# Side-chain swaps in a minibinder against a Sulfobacillus (2Fe-2S)-binding protein

The target is a (2Fe-2S)-binding domain-containing protein from Sulfobacillus, possibly a single domain of it. The site combines a strand, loops and short helical stretches, and faces an 87-residue minibinder. All structures and binding changes described here are computed, not measured.

Target sequence: MTTELPLDTRKVRLTVNDIPYDLLVPNDERLLETLRERLHLFSARYGCGSGHCGSCVVWVDHKPVPSCLVLTGRVKGKVTTLEGLAQDPAMQRLLDAFSEEHAAQCGYCTPGMLMSARHRLEQSNGELDEEAWKDVLEGHVCRCTGYYAPLRALKRVTPHAVD

Starting binder: NVVDELLKMSIEELKEFFNSEKARRELEELRREGGSAIIIYYTVERIRHILKKSKSEEEAKRIVKQIIKMLKNNKNFRRFIKIVKHQ

Folding the sequences together gives this model.
């Protein structure tokens, strides 16, 4: 085990939003810290720090992960944050629907929720029912709203969704 | 294409463009607008931060230009660029 003063660090090759980075990071640094403090990707939000609230959700190899629990040095896949989906039409529709339905966009829960929702759309042929959207919302703790406005927004994006 | 002009800028010109008071004001309009514009708000804030804080101007220029290139066809980004350039 190699220890360097004053920090135990390692070299990490990380691809985020299709841009490669060579970083020297502490061994205990979490992906959320790297994204925000080193790469200035501010859509990923600090939340509970324990993986329960979903505010820090990003993608690693197209799978939602709580970036606050993932060690930067252990990431083996490509990382995607909300900024990386700027050209994605489905994410654009999700963002516009959330705005039009006045779903809470306080900045702490919404980006993570959208990352999970976009992933669920990718896993389907666009035929998601209300229960599927409720499952997505239940993975995210947001005290800004009840479930009605986010659910209405998600249903607008999937026109085949029942009720 | 107004975005192509940014890709030709020096690091000093990029700093002047993105750190200007006009860019700051238009960035606040993007934040207030919300919806899909919020992604451009986050991204321009990131560009401003990179240009202010990078230890390597060569690396900052590389990263910023890659970000700009990825957004070449984004309507909110193009609108932001047009407004900041033409006032």
């Amino acid at each position: 085990m190699t220890t360097e003063l004053p920090l135990d660090t390692r070299k990490v090759r990380l691809t985020v939003n299709d841009i490669p980075y060579d970083l020297l990071v502490p061994n205990d640094e979490r992906l959320l810290e790297t994204l925000r403090e080193r790469l200035h990707l501010f859509s990923a939000r600090y939340g509970c720090g324990s993986g329960h609230c979903g505010s820090c959700v990003v993608w690693v190899d197209h799978k939602p992960v709580p970036s606050c629990l993932v060690l930067t040095g252990r990431v083996k896949g490509k990382v995607t944050t909300l900024e990386g989906l700027a050209q994605d039409p489905a994410m654009q529709r999700l963002l516009d629907a959330f705005s039009e339905e006045h779903a809470a966009q306080c900045g702490y829960c919404t980006p993570g929720m959208l990352m999970s929702a976009r992933h669920r759309l990718e896993q389907s042929n666009g035929e998601l029912d209300e229960e599927a959207w409720k499952d997505v919302l239940e993975g995210h703790v947001c005290r800004c709203t009840g479930y009605y406005a986010p659910l209405r927004a998600l249903k607008r994006v999937t026109p085949h969704a029942v009720d | 294409n107004v975005v192509d002009e940014l890709l030709k800028m020096s690091i000093e010109e990029l700093k002047e463009f993105f750190n200007s008071e006009k860019a700051r004001r238009e960035l606040e309009e993007l934040r207030r607008e919300g919806g899909s514009a919020i992604i451009i708000y986050y991204t321009v804030e990131r560009i401003r931060h990179i240009l202010k804080k990078s230890k390597s101007e060569e690396e900052a220029k590389r990263i910023v230009k890659q970000i700009i290139k990825m957004l070449k066809n984004n309507k909110n980004f193009r609108r932001f660029i047009k407004i900041v350039k033409h006032q």

Each round modifies the current lead, initially the starting binder, and is compared with it.

## 1. Glu33 to Gln and Ile63 to Thr

Binder Glu33 grazes target Ser99, while Ile63, in the binder's fifth helix, rests on target Tyr21. Predicted affinity is lower, and the pair is dropped. Gln33 still grazes Ser99, but Thr63 has no stable contact. Lost nonpolar cover for Tyr21 may be responsible, although the swaps are not separated.

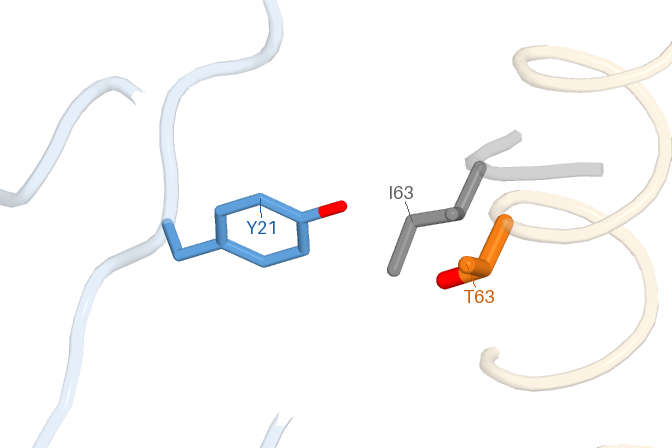
Ile63 to Thr beside target Tyr21, with the old side chain gray, the new one orange and target residues blue. Each close-up shows one of several predicted models, with close polar atoms joined by dashes; a bond that most other predictions lack is treated as absent in the text.

## 2. Ile50 to His

Ile50, in the binder's fourth helix, brushes target His40. Computed binding goes down sharply, with no reliable placement of the binder. So light a contact does not explain the loss.

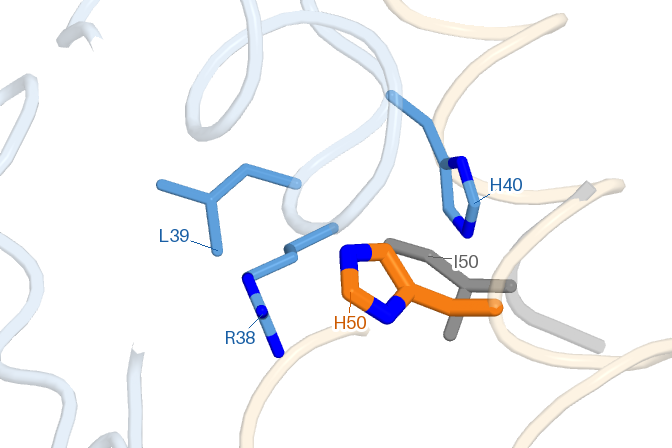
Ile50 to His near target Arg38, Leu39 and His40.

## 3. Ile38 to Met and Arg46 to Phe

Both lie in the binder's fourth helix. Ile38 skims target Leu95, whereas Arg46 hydrogen-bonds to target Tyr21 and the Leu39 backbone and lies against His40 and Leu41. The variant is a far poorer predicted binder and docks uncertainly. Phenylalanine cannot make arginine's hydrogen bonds, though Met38 may also contribute.

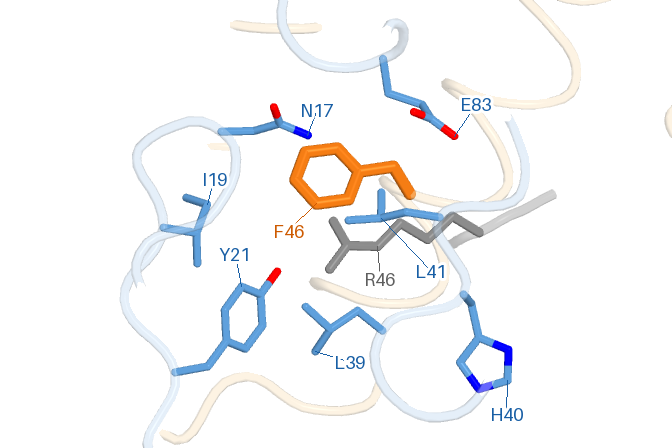
Arg46 to Phe among target Tyr21, Leu39, His40 and Leu41.

## 4. Leu71 to Asn

Leu71, in the binder's fifth helix, just reaches target Ala86. Predicted affinity is essentially unchanged, so the current lead stays. Asn71 keeps the faint contact, suggesting that leucine's hydrophobicity adds little here.

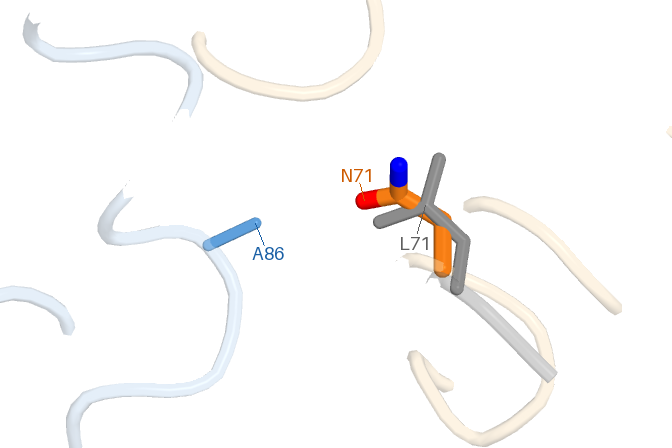
Leu71 to Asn beside target Ala86.

## 5. Ile50 to Leu and Asn74 to Arg

Binder Ile50 brushes target His40, and Asn74, in a binder loop, hydrogen-bonds to target Gln87 and the Ala86 backbone. The modelled interaction gets much weaker, and no dependable complex emerges. Arginine may be too long to reproduce those bonds, but either swap could be at fault.

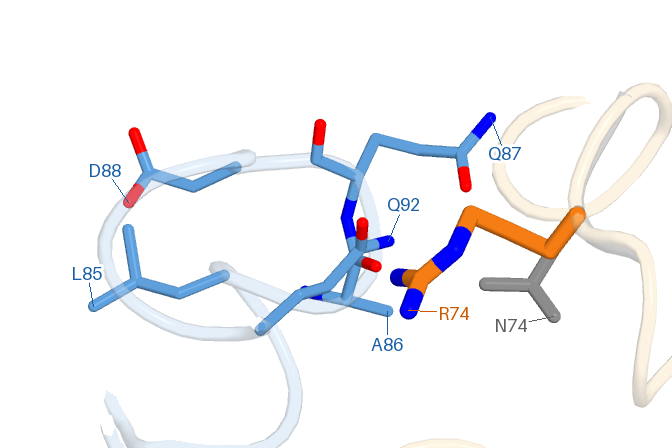
Asn74 to Arg, overlaid on the earlier design's pose, near target Ala86, Gln87 and Asp88.

## 6. Arg46 to Leu

Binder Arg46, with its bonds to target Tyr21 and the Leu39 backbone, is now changed alone. By the model, the variant is far less likely to bind, and its position is unresolved. Like phenylalanine, leucine offers no side-chain donor, so this spot probably needs arginine's reach and polar tip.

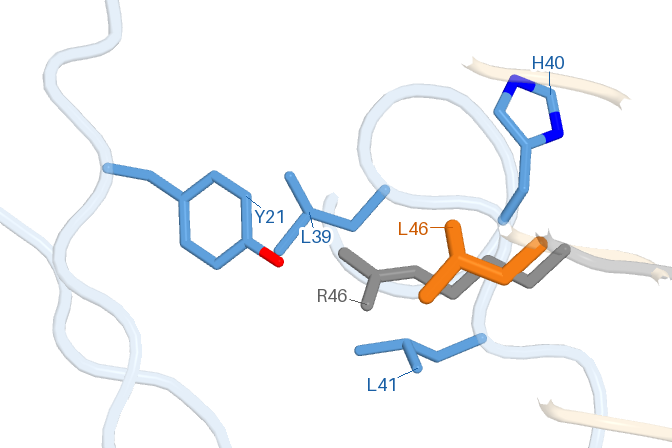
Arg46 to Leu with target Tyr21, Leu39, His40 and Leu41.

## 7. Ile39 to Phe

Ile39, in the binder's fourth helix, nestles among target Leu82, Glu83, Ala86 and Leu95. Computed binding goes down steeply, leaving no trustworthy arrangement. The patch is largely nonpolar, but a rigid ring may be too bulky for it.

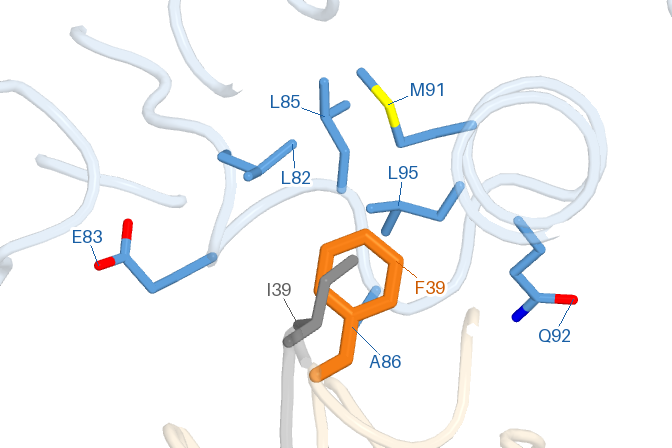
Ile39 to Phe among target Leu82, Glu83, Ala86 and Leu95.

## 8. Ile39 to Glu and Ile50 to Val

Binder Ile39 fills the patch around target Leu82 and Leu95, while Ile50 sits at the edge of target His40. Predicted affinity is much lower, and the docking is unreliable. Burying a charge among leucines is a plausible cause, though this pair cannot establish it.

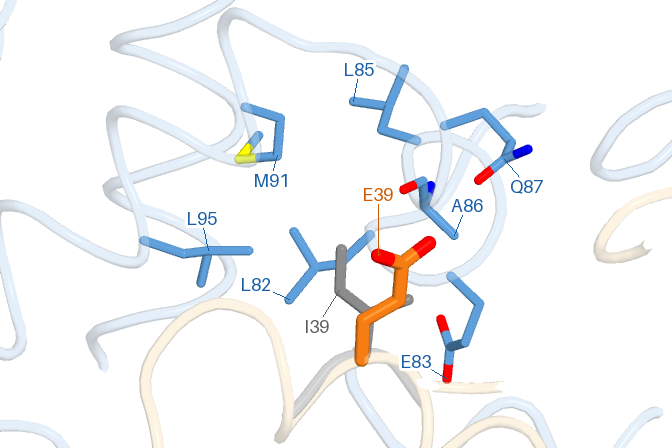
Ile39 to Glu, overlaid on the earlier design's pose, near target Leu82, Glu83 and Leu95.

## 9. Tyr42 to Ala and Ile50 to Thr

Tyr42, in the binder's fourth helix, lies against target Phe42, Ser43 and Glu83 and hydrogen-bonds to Arg45. Binder Ile50 only skims target His40. The result is a much poorer predicted binder with no settled position. Alanine removes both ring and hydroxyl, but the effect of Thr50 cannot be separated out.

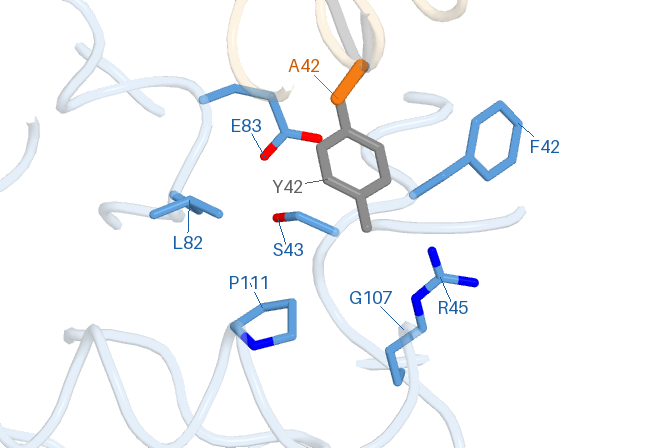
Tyr42 to Ala, overlaid on the earlier design's pose, with target Phe42, Ser43, Arg45 and Glu83.

## 10. Ile39 to Leu and Leu71 to Tyr

Binder Ile39 and Leu71 both meet target Ala86, the first within its nonpolar patch and the second only lightly. The modelled interaction gets far weaker, and the binder cannot be placed with confidence. Leucine's different branching or tyrosine's bulk could each disturb the fit.

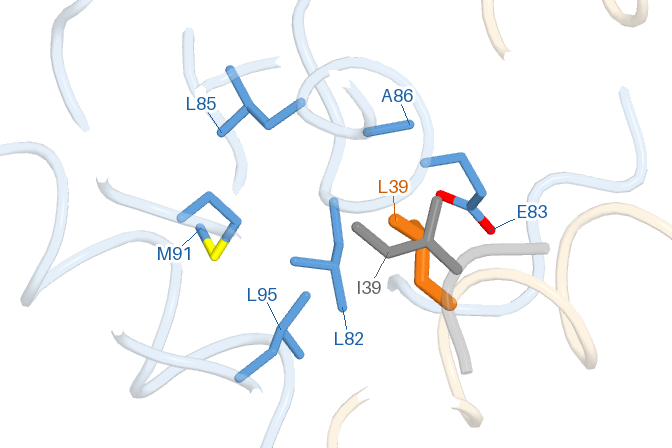
Ile39 to Leu among target Leu82, Ala86 and Leu95.

## 11. Thr43 to Arg and Met70 to Leu

Thr43, in the binder's fourth helix, grazes target Glu83, and Met70, in the fifth, leans on target Ile19. Computed binding goes down heavily, without a credible complex. Arginine could pair with glutamate in principle, but may lack room here; the shorter Leu70 is also a suspect.

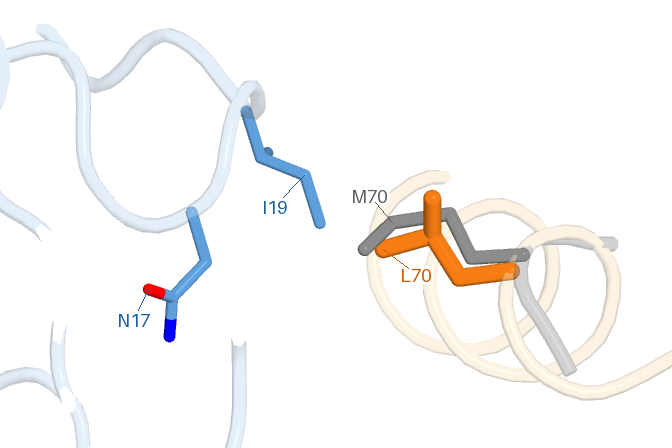
Met70 to Leu, overlaid on the earlier design's pose, beside target Asn17 and Ile19.

## 12. Asn74 to Asp

Binder Asn74 hydrogen-bonds to target Gln87 and the Ala86 backbone. Predicted affinity is lower, and the swap is not kept. Asp74 retains the Gln87 bond but loses the other, probably because a carboxylate cannot donate to a backbone carbonyl.

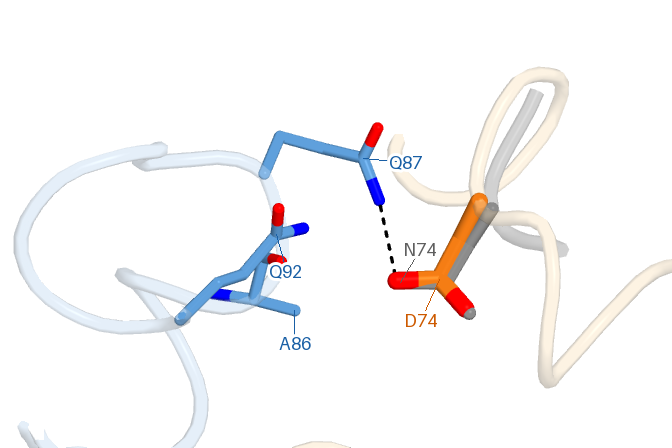
Asn74 to Asp with target Ala86, Gln87 and Gln92.

## 13. Ile39 to Glu

Binder Ile39, seated against target Leu82, Glu83, Ala86 and Leu95, now receives glutamate with no accompanying swap. The variant is much less likely to bind, by the model, and docks uncertainly. Glu39 alone is therefore enough, presumably because it puts a negative charge in nonpolar surroundings beside target Glu83.

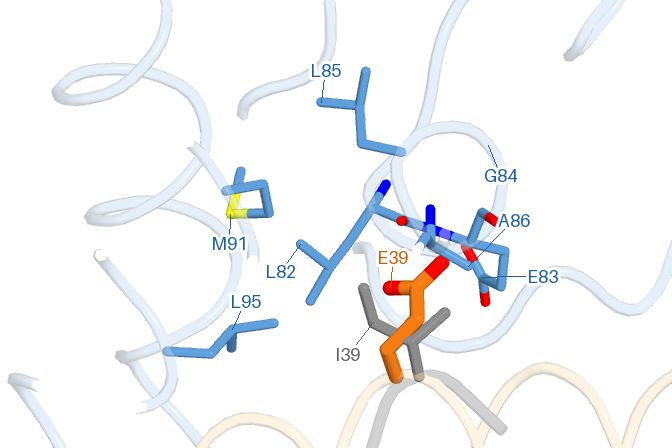
Ile39 to Glu among target Leu82, Glu83, Ala86 and Leu95.

## 14. Ser36 to Tyr and Arg62 to Ile

Ser36, in the binder's fourth helix, touches target Gln92 and hydrogen-bonds to Asp96 through both side chain and backbone. Arg62, in the fifth, brushes target Ile19 and Pro20. Predicted affinity is far lower, and no convincing placement remains. Tyrosine may be too large for the close approach to Asp96, although Ile62 could share the blame.

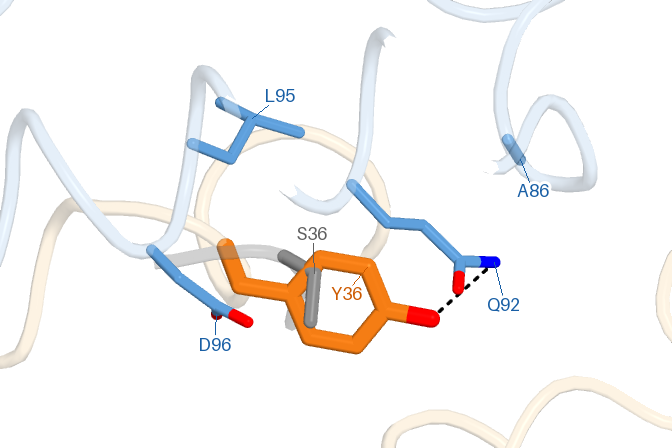
Ser36 to Tyr near target Gln92, Leu95 and Asp96.

## 15. Lys61 to Leu and Met70 to Phe

In the binder's fifth helix, Lys61 has no lasting target contact and Met70 rests on target Ile19. Computed binding goes up, and this variant becomes the current lead. Leu61 stays clear of the target, while Phe70 lies against target Gly84 and Gln87 instead of Ile19. Covering that surface may help, but an indirect benefit from Leu61 cannot be excluded.

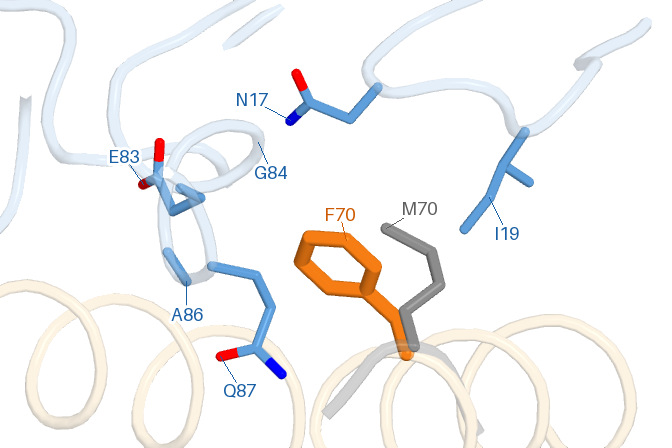
Met70 to Phe with target Ile19, Gly84 and Gln87.

## 16. Thr43 to Asn

Binder Thr43 makes only glancing contact with target Glu83. The modelled interaction gets stronger, and the swap joins the current lead. Asn43 sits against Glu83 and hydrogen-bonds to its backbone, probably because the amide reaches slightly farther than threonine's hydroxyl. Meanwhile, binder Ile39 trades target Glu83 for Leu85, and binder Asn74 loses its bond to target Gln87.

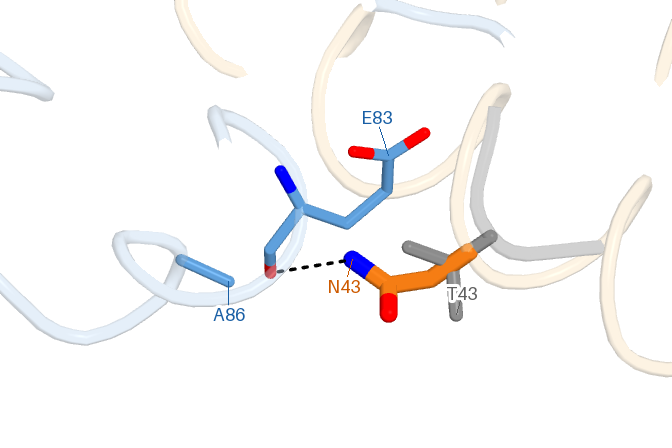
Thr43 to Asn beside target Glu83 and Ala86.

## 17. Glu29 to Arg and Phe70 to Gln

Glu29, in the binder's third helix, makes no steady contact. Binder Phe70 now covers target Gly84, Ala86 and Gln87, with its backbone hydrogen-bonded to Gln87. Predicted affinity is about level, and the current lead is retained. Arg29 stays off the target. Gln70 keeps the backbone bond, touches target Ile19 and hydrogen-bonds to the target's Asn17 backbone, which may compensate for losing the ring.

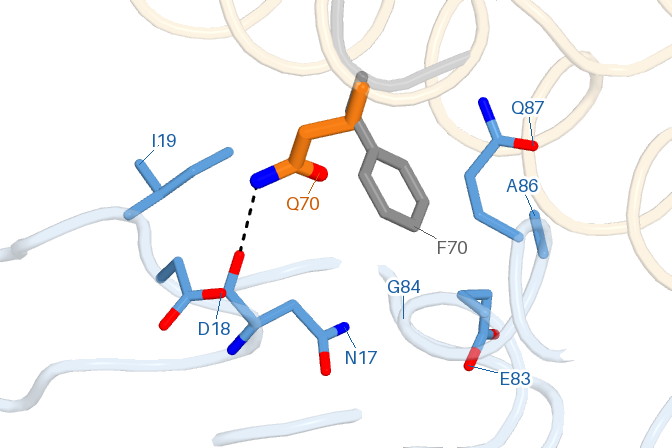
Phe70 to Gln with target Asn17, Ile19, Gly84 and Gln87.

## 18. Leu71 to Tyr

Binder Leu71 lightly contacts target Ala86 and Gln87. The variant is a far poorer predicted binder and cannot be positioned reliably. Since the smaller asparagine was tolerated, crowding is a likely cause. Tyr71 might thus account for round 10 as well, leaving the effect of leucine at binder position 39 unknown.

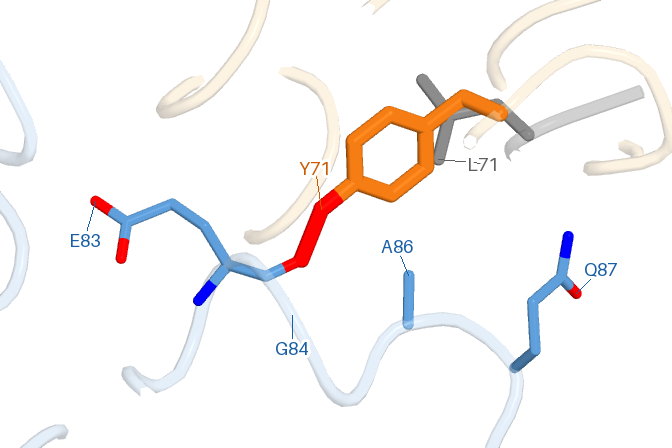
Leu71 to Tyr near target Gly84, Ala86 and Gln87.

## What the predictions favor

The best design comes from round 16 and carries Thr43 to Asn, Lys61 to Leu and Met70 to Phe. Its predicted affinity is far higher than the starting binder's, and its interface is confidently modelled.

Final binder: NVVDELLKMSIEELKEFFNSEKARRELEELRREGGSAIIIYYNVERIRHILKKSKSEEEALRIVKQIIKFLKNNKNFRRFIKIVKHQ

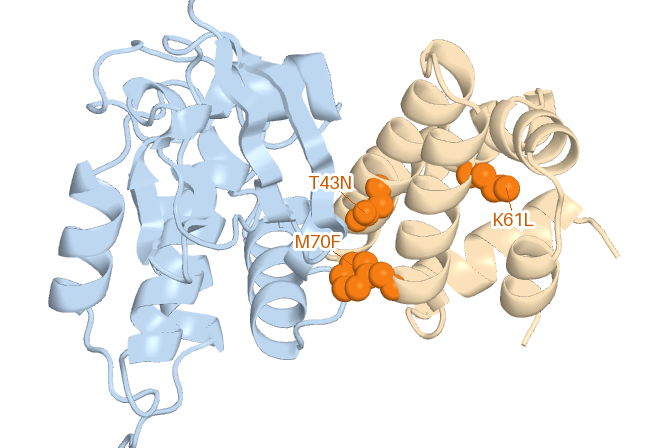
The whole final complex, with the target pale blue, the binder pale orange and side chains that differ from the start as orange spheres.

The binder's fourth helix carries most of the interface. The predictions favor aliphatic Ile39 in the target's Leu82 and Leu95 patch, the short amide of Asn43 at the target's Glu83 backbone, and the long donor Arg46 reaching target Tyr21 and Leu39. Small, polar Ser36 at target Asp96 and aromatic Tyr42 at target Phe42 and Arg45 also appear worth keeping, though neither is tested alone.

Farther along the binder, the predictions favor a donor such as Asn74 for the target's Ala86 backbone, and probably nonpolar Ile63 against target Tyr21. Binder position 70 appears to accept either phenylalanine or glutamine, each using different contacts.

In the binder, they disfavor a ring or negative charge at position 39, nonpolar residues at 46, a bulky ring at 71 and aspartate at 74. Ile50 is best left alone: every variant altering it fares much worse in the model, although only histidine is tested singly.